# Editing an antibody Fv against the phage regulator AlpA

The target is AlpA, a phage transcriptional regulator from the Terrabacteria group.

Target sequence (residues cited without a prefix): MTAAQVPSSGQLLYTINDVTALTRISRSTIYEHIAAGRLKVVRIGRAVRITRGELERWISDLEERGGDDIA

Starting Fv (heavy chain H: and light chain L:, each numbered sequentially): VH: EVQLVESGGGLVQPGGSLRLSCAASEFTFSDYDMSWVRQAPGKGLEWVSVIIDKGSTYYADSVKGRFTISRDNSKNTLYLQMNSLRAEDTGVYYCARENIYGLDYWGQGTLVTVSS VL: DIQMTQSPSSLSASVGDRVTITCQASQDISYGINWYQQKPGKAPKLLIFDLDILLTGVPSRFSASGSGTDFTFTISSLQPEDIATYYCHQDYDNIMTFGQGTRLEIK

Folding the sequences together gives this model.
Amino acid sequence: MTAAQVPSSGQLLYTINDVTALTRISRSTIYEHIAAGRLKVVRIGRAVRITRGELERWISDLEERGGDDIA
Amino acid sequence: EVQLVESGGGLVQPGGSLRLSCAASEFTFSDYDMSWVRQAPGKGLEWVSVIIDKGSTYYADSVKGRFTISRDNSKNTLYLQMNSLRAEDTGVYYCARENIYGLDYWGQGTLVTVSS
Amino acid sequence: DIQMTQSPSSLSASVGDRVTITCQASQDISYGINWYQQKPGKAPKLLIFDLDILLTGVPSRFSASGSGTDFTFTISSLQPEDIATYYCHQDYDNIMTFGQGTRLEIK
Repeated sequence: MTAAQVPSSGQLLYTINDVTALTRISRSTIYEHIAAGRLKVVRIGRAVRITRGELERWISDLEERGGDDIA
Repeated sequence: EVQLVESGGGLVQPGGSLRLSCAASEFTFSDYDMSWVRQAPGKGLEWVSVIIDKGSTYYADSVKGRFTISRDNSKNTLYLQMNSLRAEDTGVYYCARENIYGLDYWGQGTLVTVSS
Repeated sequence: DIQMTQSPSSLSASVGDRVTITCQASQDISYGINWYQQKPGKAPKLLIFDLDILLTGVPSRFSASGSGTDFTFTISSLQPEDIATYYCHQDYDNIMTFGQGTRLEIK
């Protein structure tokens, strides 16, 4: 994965809505990936966040697996 | 499949105490927030308390200062210590697993009756 | 605490009818609303979370929508097995709250 796949902002934690906006992948699909263990979340208190590193890993995984996970 | 089994309910006088337990299995207990939810006879659901996976606790105003939620991750068990019980605490007490999907698994409940 | 005002408190409908239940939050709760089904003598069952996402295995006749403080739960074509009490629930705040419930009957 290259730095160009994640915005150059200093943002370290992303909401699910942030990920939808950045990737144009629907909330429903993101929740499916979370349920399947393909996208990890952290919780800070009860707030749900995706770390920058996990987002980068997940995007890289989607690129490598492109089309393979279409159901 | 996730299983949650509550125990420890019973009949108690006002001012008394009870300790409820919830035995969890078929998931990594330490990774999840856990809640207690109660339901008075013929009434709706009332959330009571949550303990998050890192140990912070929150309580409904109606029980704050009287009830204590705790967990023992080595025994996969959630607890609710109920002190200074009142008639309005009567109801079925459910333990429920919380994650980003709301309260996705519930036990069958244990009945607490507070009666003089 | 965030109050959830659910209406109606009870409702009768025929098989095949469209059923609508509403829930109003006392403040903006964003997407932090869930819907539960409870059949007599049973524990509640989660149907819909994060505003409008159906839990896997929930029939497509169930849906939910809304924004801000005003939320709607819909059964598009009522089936006999849908007889239950339905609850909205906010988990936006650390102190969670349920609506009062709506008891649904088949007439």

Every structure and binding effect described here was computed, and none was measured.

1. The first candidate combined H:D31E, L:F49G and L:I53V. In the starting design, H:D31 in CDR-H1 made a backbone hydrogen bond to the target's R43. The framework residue L:F49 lay against Y31 on a target helix, and L:I53 in CDR-L2 touched R27, S28 and Y31. The calculation strongly disfavored the combination and could not place the Fv reliably. Both light-chain edits removed nonpolar bulk from around Y31, a plausible cause, although the three effects could not be separated.

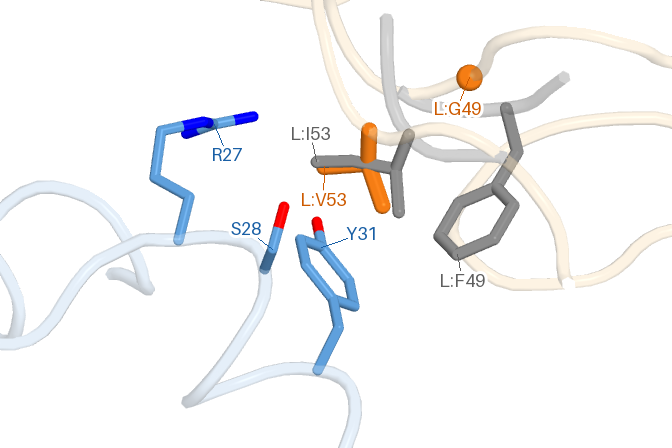
L:I53V and L:F49G beside R27, S28 and Y31, with old side chains in gray, new ones in orange and target residues in blue. These views use one predicted model apiece and draw its polar contacts as dashes; the description keeps to bonds found in a majority of the models.

2. Next came L:I53Y alone, replacing the isoleucine that rested on R27, S28 and Y31. It was heavily disfavored, and no dependable binding arrangement emerged. Tyrosine is longer and flatter than isoleucine, so the likely reading is that a large ring fitted poorly where a compact, branched side chain had met the helix.

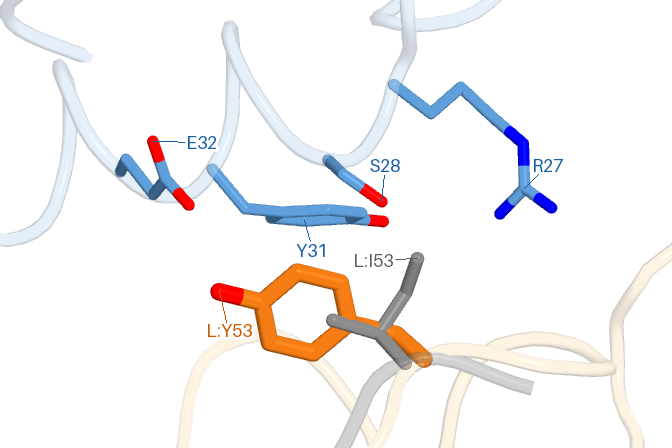
L:I53Y with the target's R27, S28, Y31 and E32.

3. H:N99A trimmed a CDR-H3 asparagine that only grazed R43. The calculation was indifferent, so the starting design remained the parent. The alanine formed a backbone hydrogen bond to R43, a kind of contact that needs no particular side chain. The asparagine's amide had apparently contributed little.

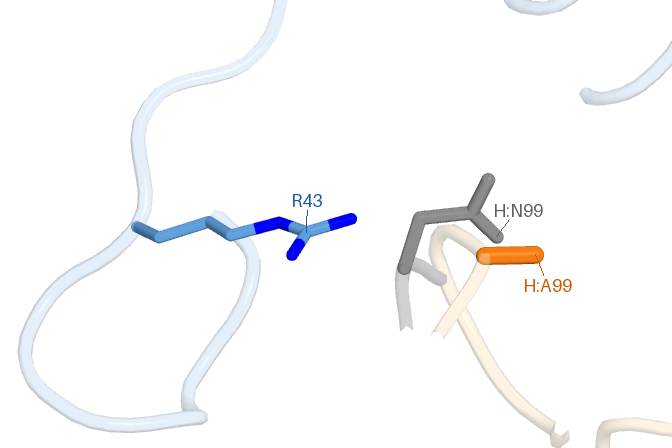
H:N99A next to the target's R43.

4. This candidate paired H:D31Q with L:D50K. Besides the backbone bond from H:D31 to R43, the edits involved a busy CDR-L2 position: L:D50 made a salt bridge and a backbone hydrogen bond to R27, and both hydrogen-bonded to and packed against Y31. The pair was disfavored by the calculation, which left the Fv's placement uncertain. A lysine facing R27 would turn attraction into repulsion, making it the natural suspect, but the heavy-chain edit also removed a negative charge and may have contributed.

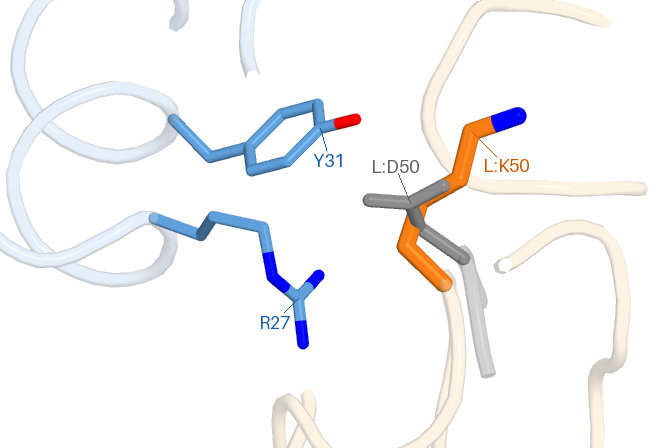
L:D50K with the target's R27 and Y31.

5. L:F49R put an arginine in place of the framework phenylalanine that leaned on Y31. The calculation disfavored it and settled on no trustworthy complex. An aromatic ring offers a tyrosine a broad nonpolar surface, and a flexible, charged side chain was probably a poor substitute, especially on a target face already rich in arginines.

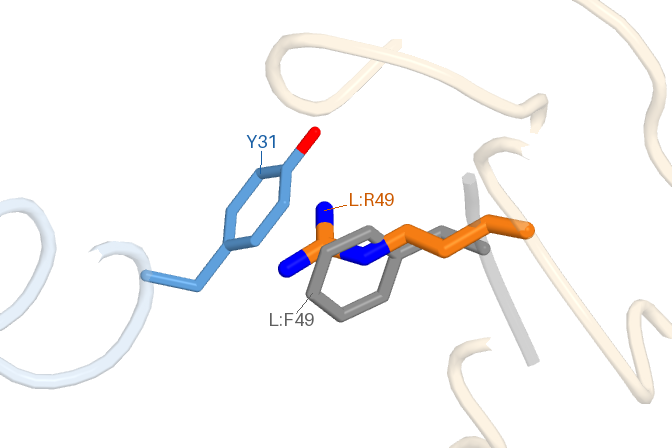
L:F49R beside the target's Y31.

6. With L:D50E, the aspartate that engaged both R27 and Y31 grew by one methylene and kept its charge. This was neither favored nor disfavored, and the parent stayed. The glutamate retained the backbone hydrogen bond to R27 but lost the salt bridge and the contacts with Y31. Those particular interactions therefore seemed dispensable, perhaps because the region stayed acidic and L:D52 also paired with R27.

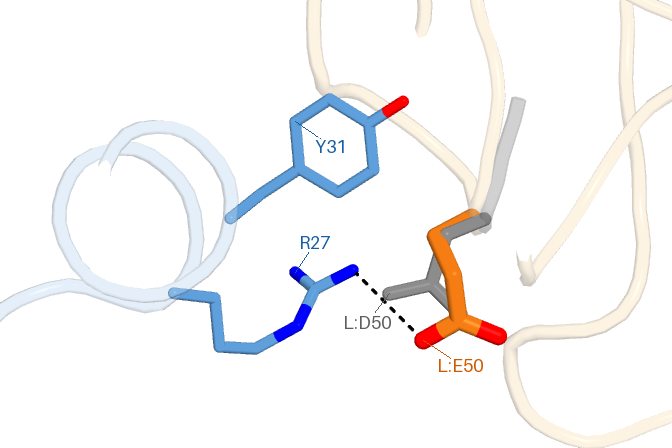
L:D50E with the target's R27 and Y31.

7. H:N99S returned to the CDR-H3 asparagine at the fringe of R43. The calculation favored the serine, and this candidate became the parent. The new residue hardly reached R43 either, so the contacts did not explain the gain. Since alanine had made no difference, the small hydroxyl-bearing side chain may have helped the loop's shape, but that is conjecture.

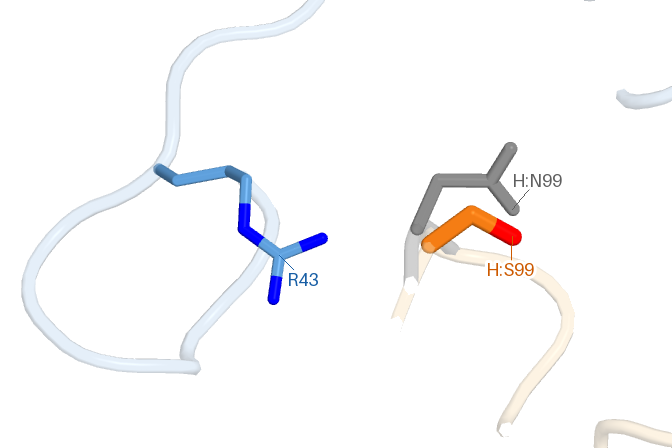
H:N99S near the target's R43.

8. Three edits came together: H:Y101F, L:Y31R and L:N94D. In the parent, H:Y101 in CDR-H3 packed against the target's Y31, L:Y31 in CDR-L1 lay on N17 and R27, and L:N94 in CDR-L3 hydrogen-bonded to R46. The set was disfavored by the calculation. Two changes looked useful locally, as H:F101 touched both Y31 and A35 and L:D94 formed a salt bridge with R46. However, L:R31 brought a positive charge close to R27. The L:D52 salt bridge to R27 disappeared, as did the backbone bonds from L:D50 to R27 and from L:D93 to R46. Disruption around R27 may have outweighed the new contacts.

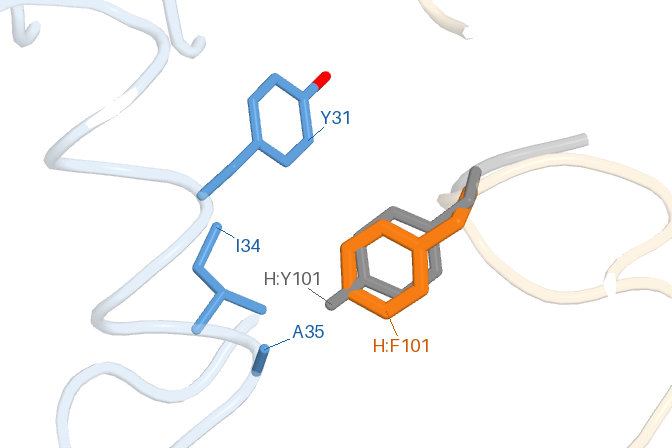
H:Y101F with the target's Y31, I34 and A35.

9. L:N94Y exchanged the asparagine that hydrogen-bonded to R46 for an aromatic residue. The calculation rated it about level with the parent, and it was not kept. The tyrosine packed on the target loop at G45 and R46, and H:E98 gained a salt bridge to R43, but H:I52 lost its contacts with that same loop. The result looked like a trade in which one residue took over another's surface.

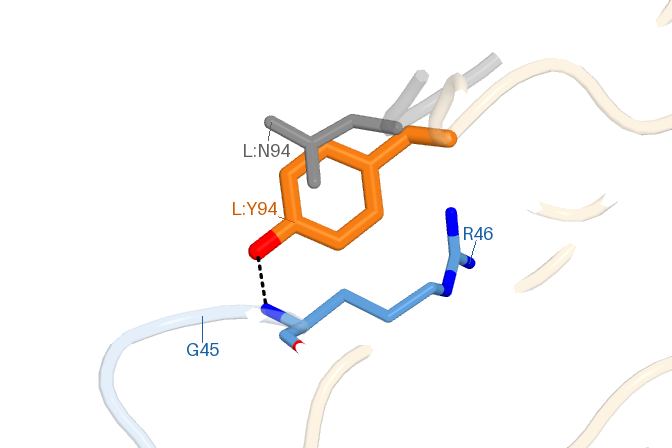
L:N94Y at the target's G45 and R46.

10. L:Y31R was then tried by itself, replacing the tyrosine that covered N17 and R27. The calculation disfavored this single edit. The arginine still packed against R27, but it lost N17 and set two positive charges side by side. Repulsion and reduced packing were the likely costs, and this edit could have been enough to account for the result of candidate 8.

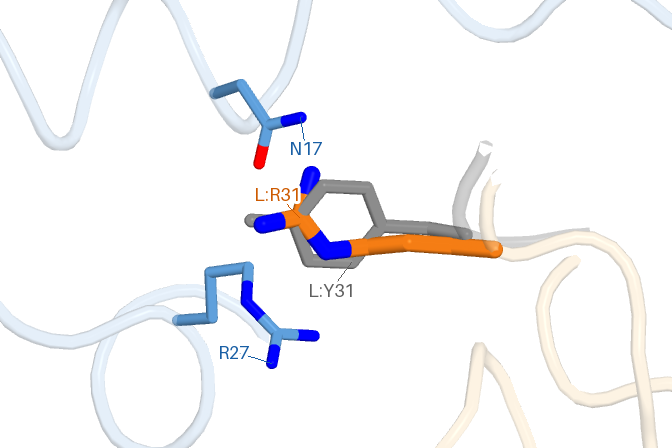
L:Y31R with the target's N17 and R27.

11. L:N94G removed the side chain from the CDR-L3 position that hydrogen-bonded to R46. This candidate was disfavored relative to the parent. Glycine made only marginal contact with R46. Tyrosine had given up the same hydrogen bond without penalty, so the trouble may have been that glycine offered nothing in return, or that it made the loop too flexible.

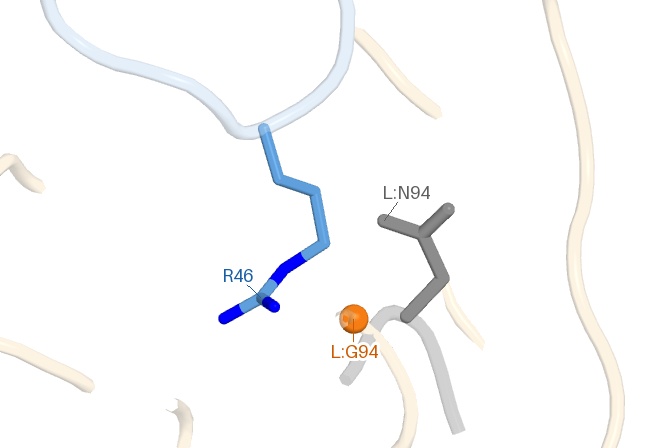
L:N94G near the target's R46.

12. H:D33Y and H:I52Y introduced two tyrosines. H:D33 in CDR-H1 had formed a salt bridge with R43, and H:I52 in CDR-H2 had packed on G45 and R46. The calculation strongly favored the pair, which was carried forward as the new parent. H:Y33 lay against R43 and G45 and hydrogen-bonded to the backbone of G45, while H:Y52 also packed on G45. H:E98 picked up a salt bridge to R43, and H:I100 gained contacts with V41 and R43, although L:D91 and L:N94 each lost a hydrogen bond to R46. Glycine leaves its backbone exposed, which probably suited the flat rings, and R43 still had an acidic partner. Neither tyrosine was tested alone, so the credit belongs to the pair.

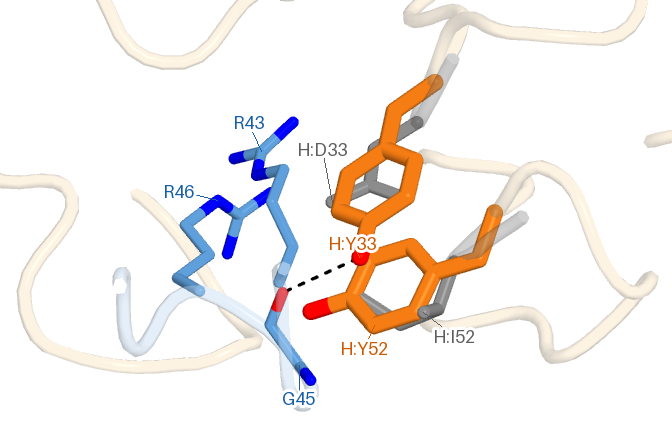
H:D33Y and H:I52Y around the target's R43, G45 and R46.

13. The next candidate carried H:E98R, H:Y101R and L:I53F. H:E98 in CDR-H3 now formed salt bridges with both R43 and R46, H:Y101 rested on Y31, and L:I53 still met R27, S28 and Y31. These edits were disfavored by a wide margin, with no credible docked structure. Reversing the charge between two target arginines was an obvious risk. Yet the candidate also took a ring away from Y31 and put one at L:53, where tyrosine had fared badly, so no single edit could be blamed.

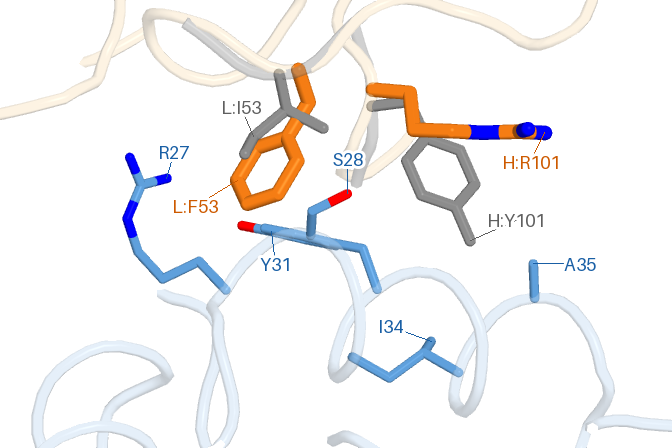
L:I53F and H:Y101R laid onto the parent's pose, with the target's R27, S28, Y31, I34 and A35.

14. H:E98D, L:N94E and L:M96Q all involved neighbors of R46. H:E98 packed against it while bridging it and R43. In CDR-L3, L:N94 made a backbone hydrogen bond to R46 and L:M96 packed on it. Favored by the calculation, this candidate replaced the parent. H:D98 kept both salt bridges and added a backbone hydrogen bond to R43, whereas L:E94 and L:Q96 only brushed R46. L:D91 gained a salt bridge and a backbone bond to R46, and L:D93 lost its backbone bond. The edits may together have let R46 settle between H:D98 and L:D91, but their individual shares are unknown.

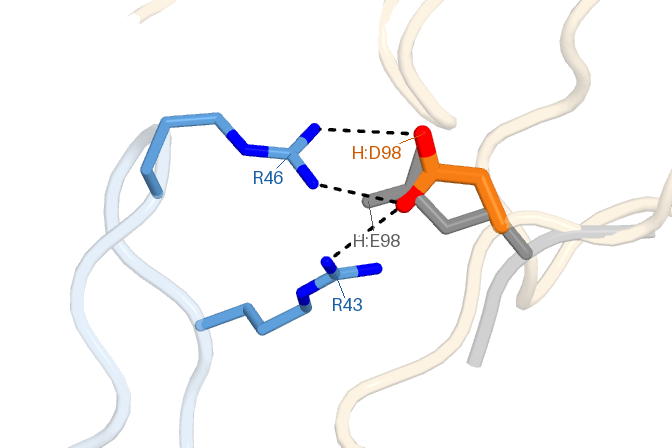
H:E98D with the target's R43 and R46.

15. L:Y92H changed a CDR-L3 tyrosine that scarcely touched R46. The calculation showed no real preference, and the parent was retained. Histidine stayed just as peripheral, which suggested that this side chain had little part in the interface.

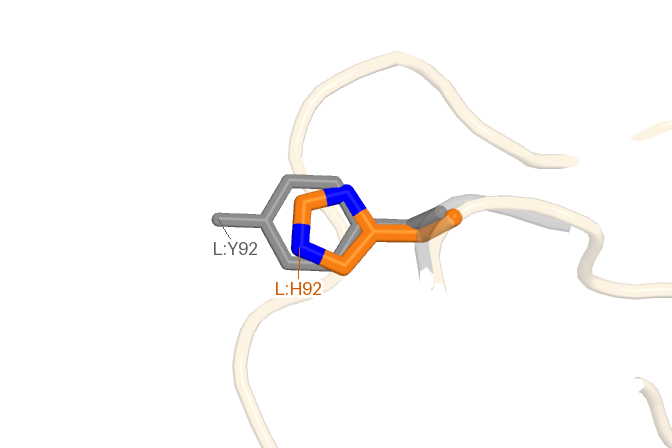
L:Y92H, with no target residue close enough to be drawn.

The best design overall was candidate 14, carrying H:D33Y, H:I52Y, H:E98D, H:N99S, L:N94E and L:M96Q. The calculation strongly favored it over the start and modelled its interface with confidence.

Final Fv: VH: EVQLVESGGGLVQPGGSLRLSCAASEFTFSDYYMSWVRQAPGKGLEWVSVIYDKGSTYYADSVKGRFTISRDNSKNTLYLQMNSLRAEDTGVYYCARDSIYGLDYWGQGTLVTVSS VL: DIQMTQSPSSLSASVGDRVTITCQASQDISYGINWYQQKPGKAPKLLIFDLDILLTGVPSRFSASGSGTDFTFTISSLQPEDIATYYCHQDYDEIQTFGQGTRLEIK

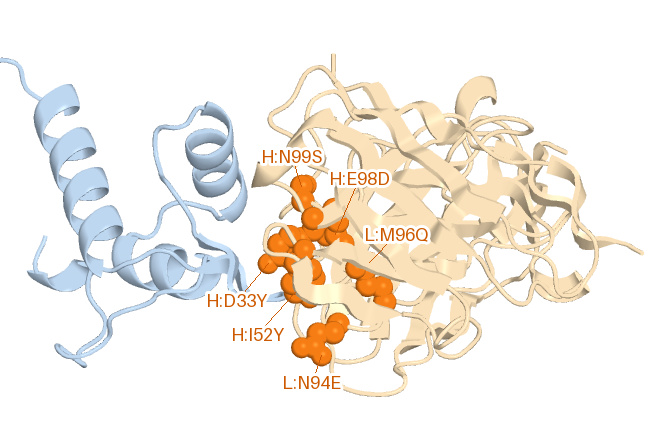
The whole final complex, with the target in pale blue, the Fv in pale orange and side chains that differ from the start as orange spheres.

Against AlpA, the predictions favored acidic partners for three target arginines, with aromatic and nonpolar packing around them. At R43 and R46, that meant aspartate at H:98 bridging both and L:D91 also holding R46. Tyrosines at H:33 and H:52 covered G45, the pair that brought the largest predicted gain. Serine was preferred at H:99, where it ended up with a backbone bond to R43. H:I100, never edited, supplied nonpolar contact with Y31, V41, R43 and V48.

On the helical side, the favored design kept acids at L:50 and L:52 facing R27, with glutamate tolerated at L:50, and a tyrosine at L:31 over N17 and R27. The target's Y31 was surrounded by the rings of L:F49 and H:Y101 and the compact L:I53.

The predictions argued against arginine at L:31 or L:49, tyrosine at L:53 and glycine at L:94. Positive charges at L:50, H:98 and H:101 also appeared only in disfavored candidates, though always alongside other edits.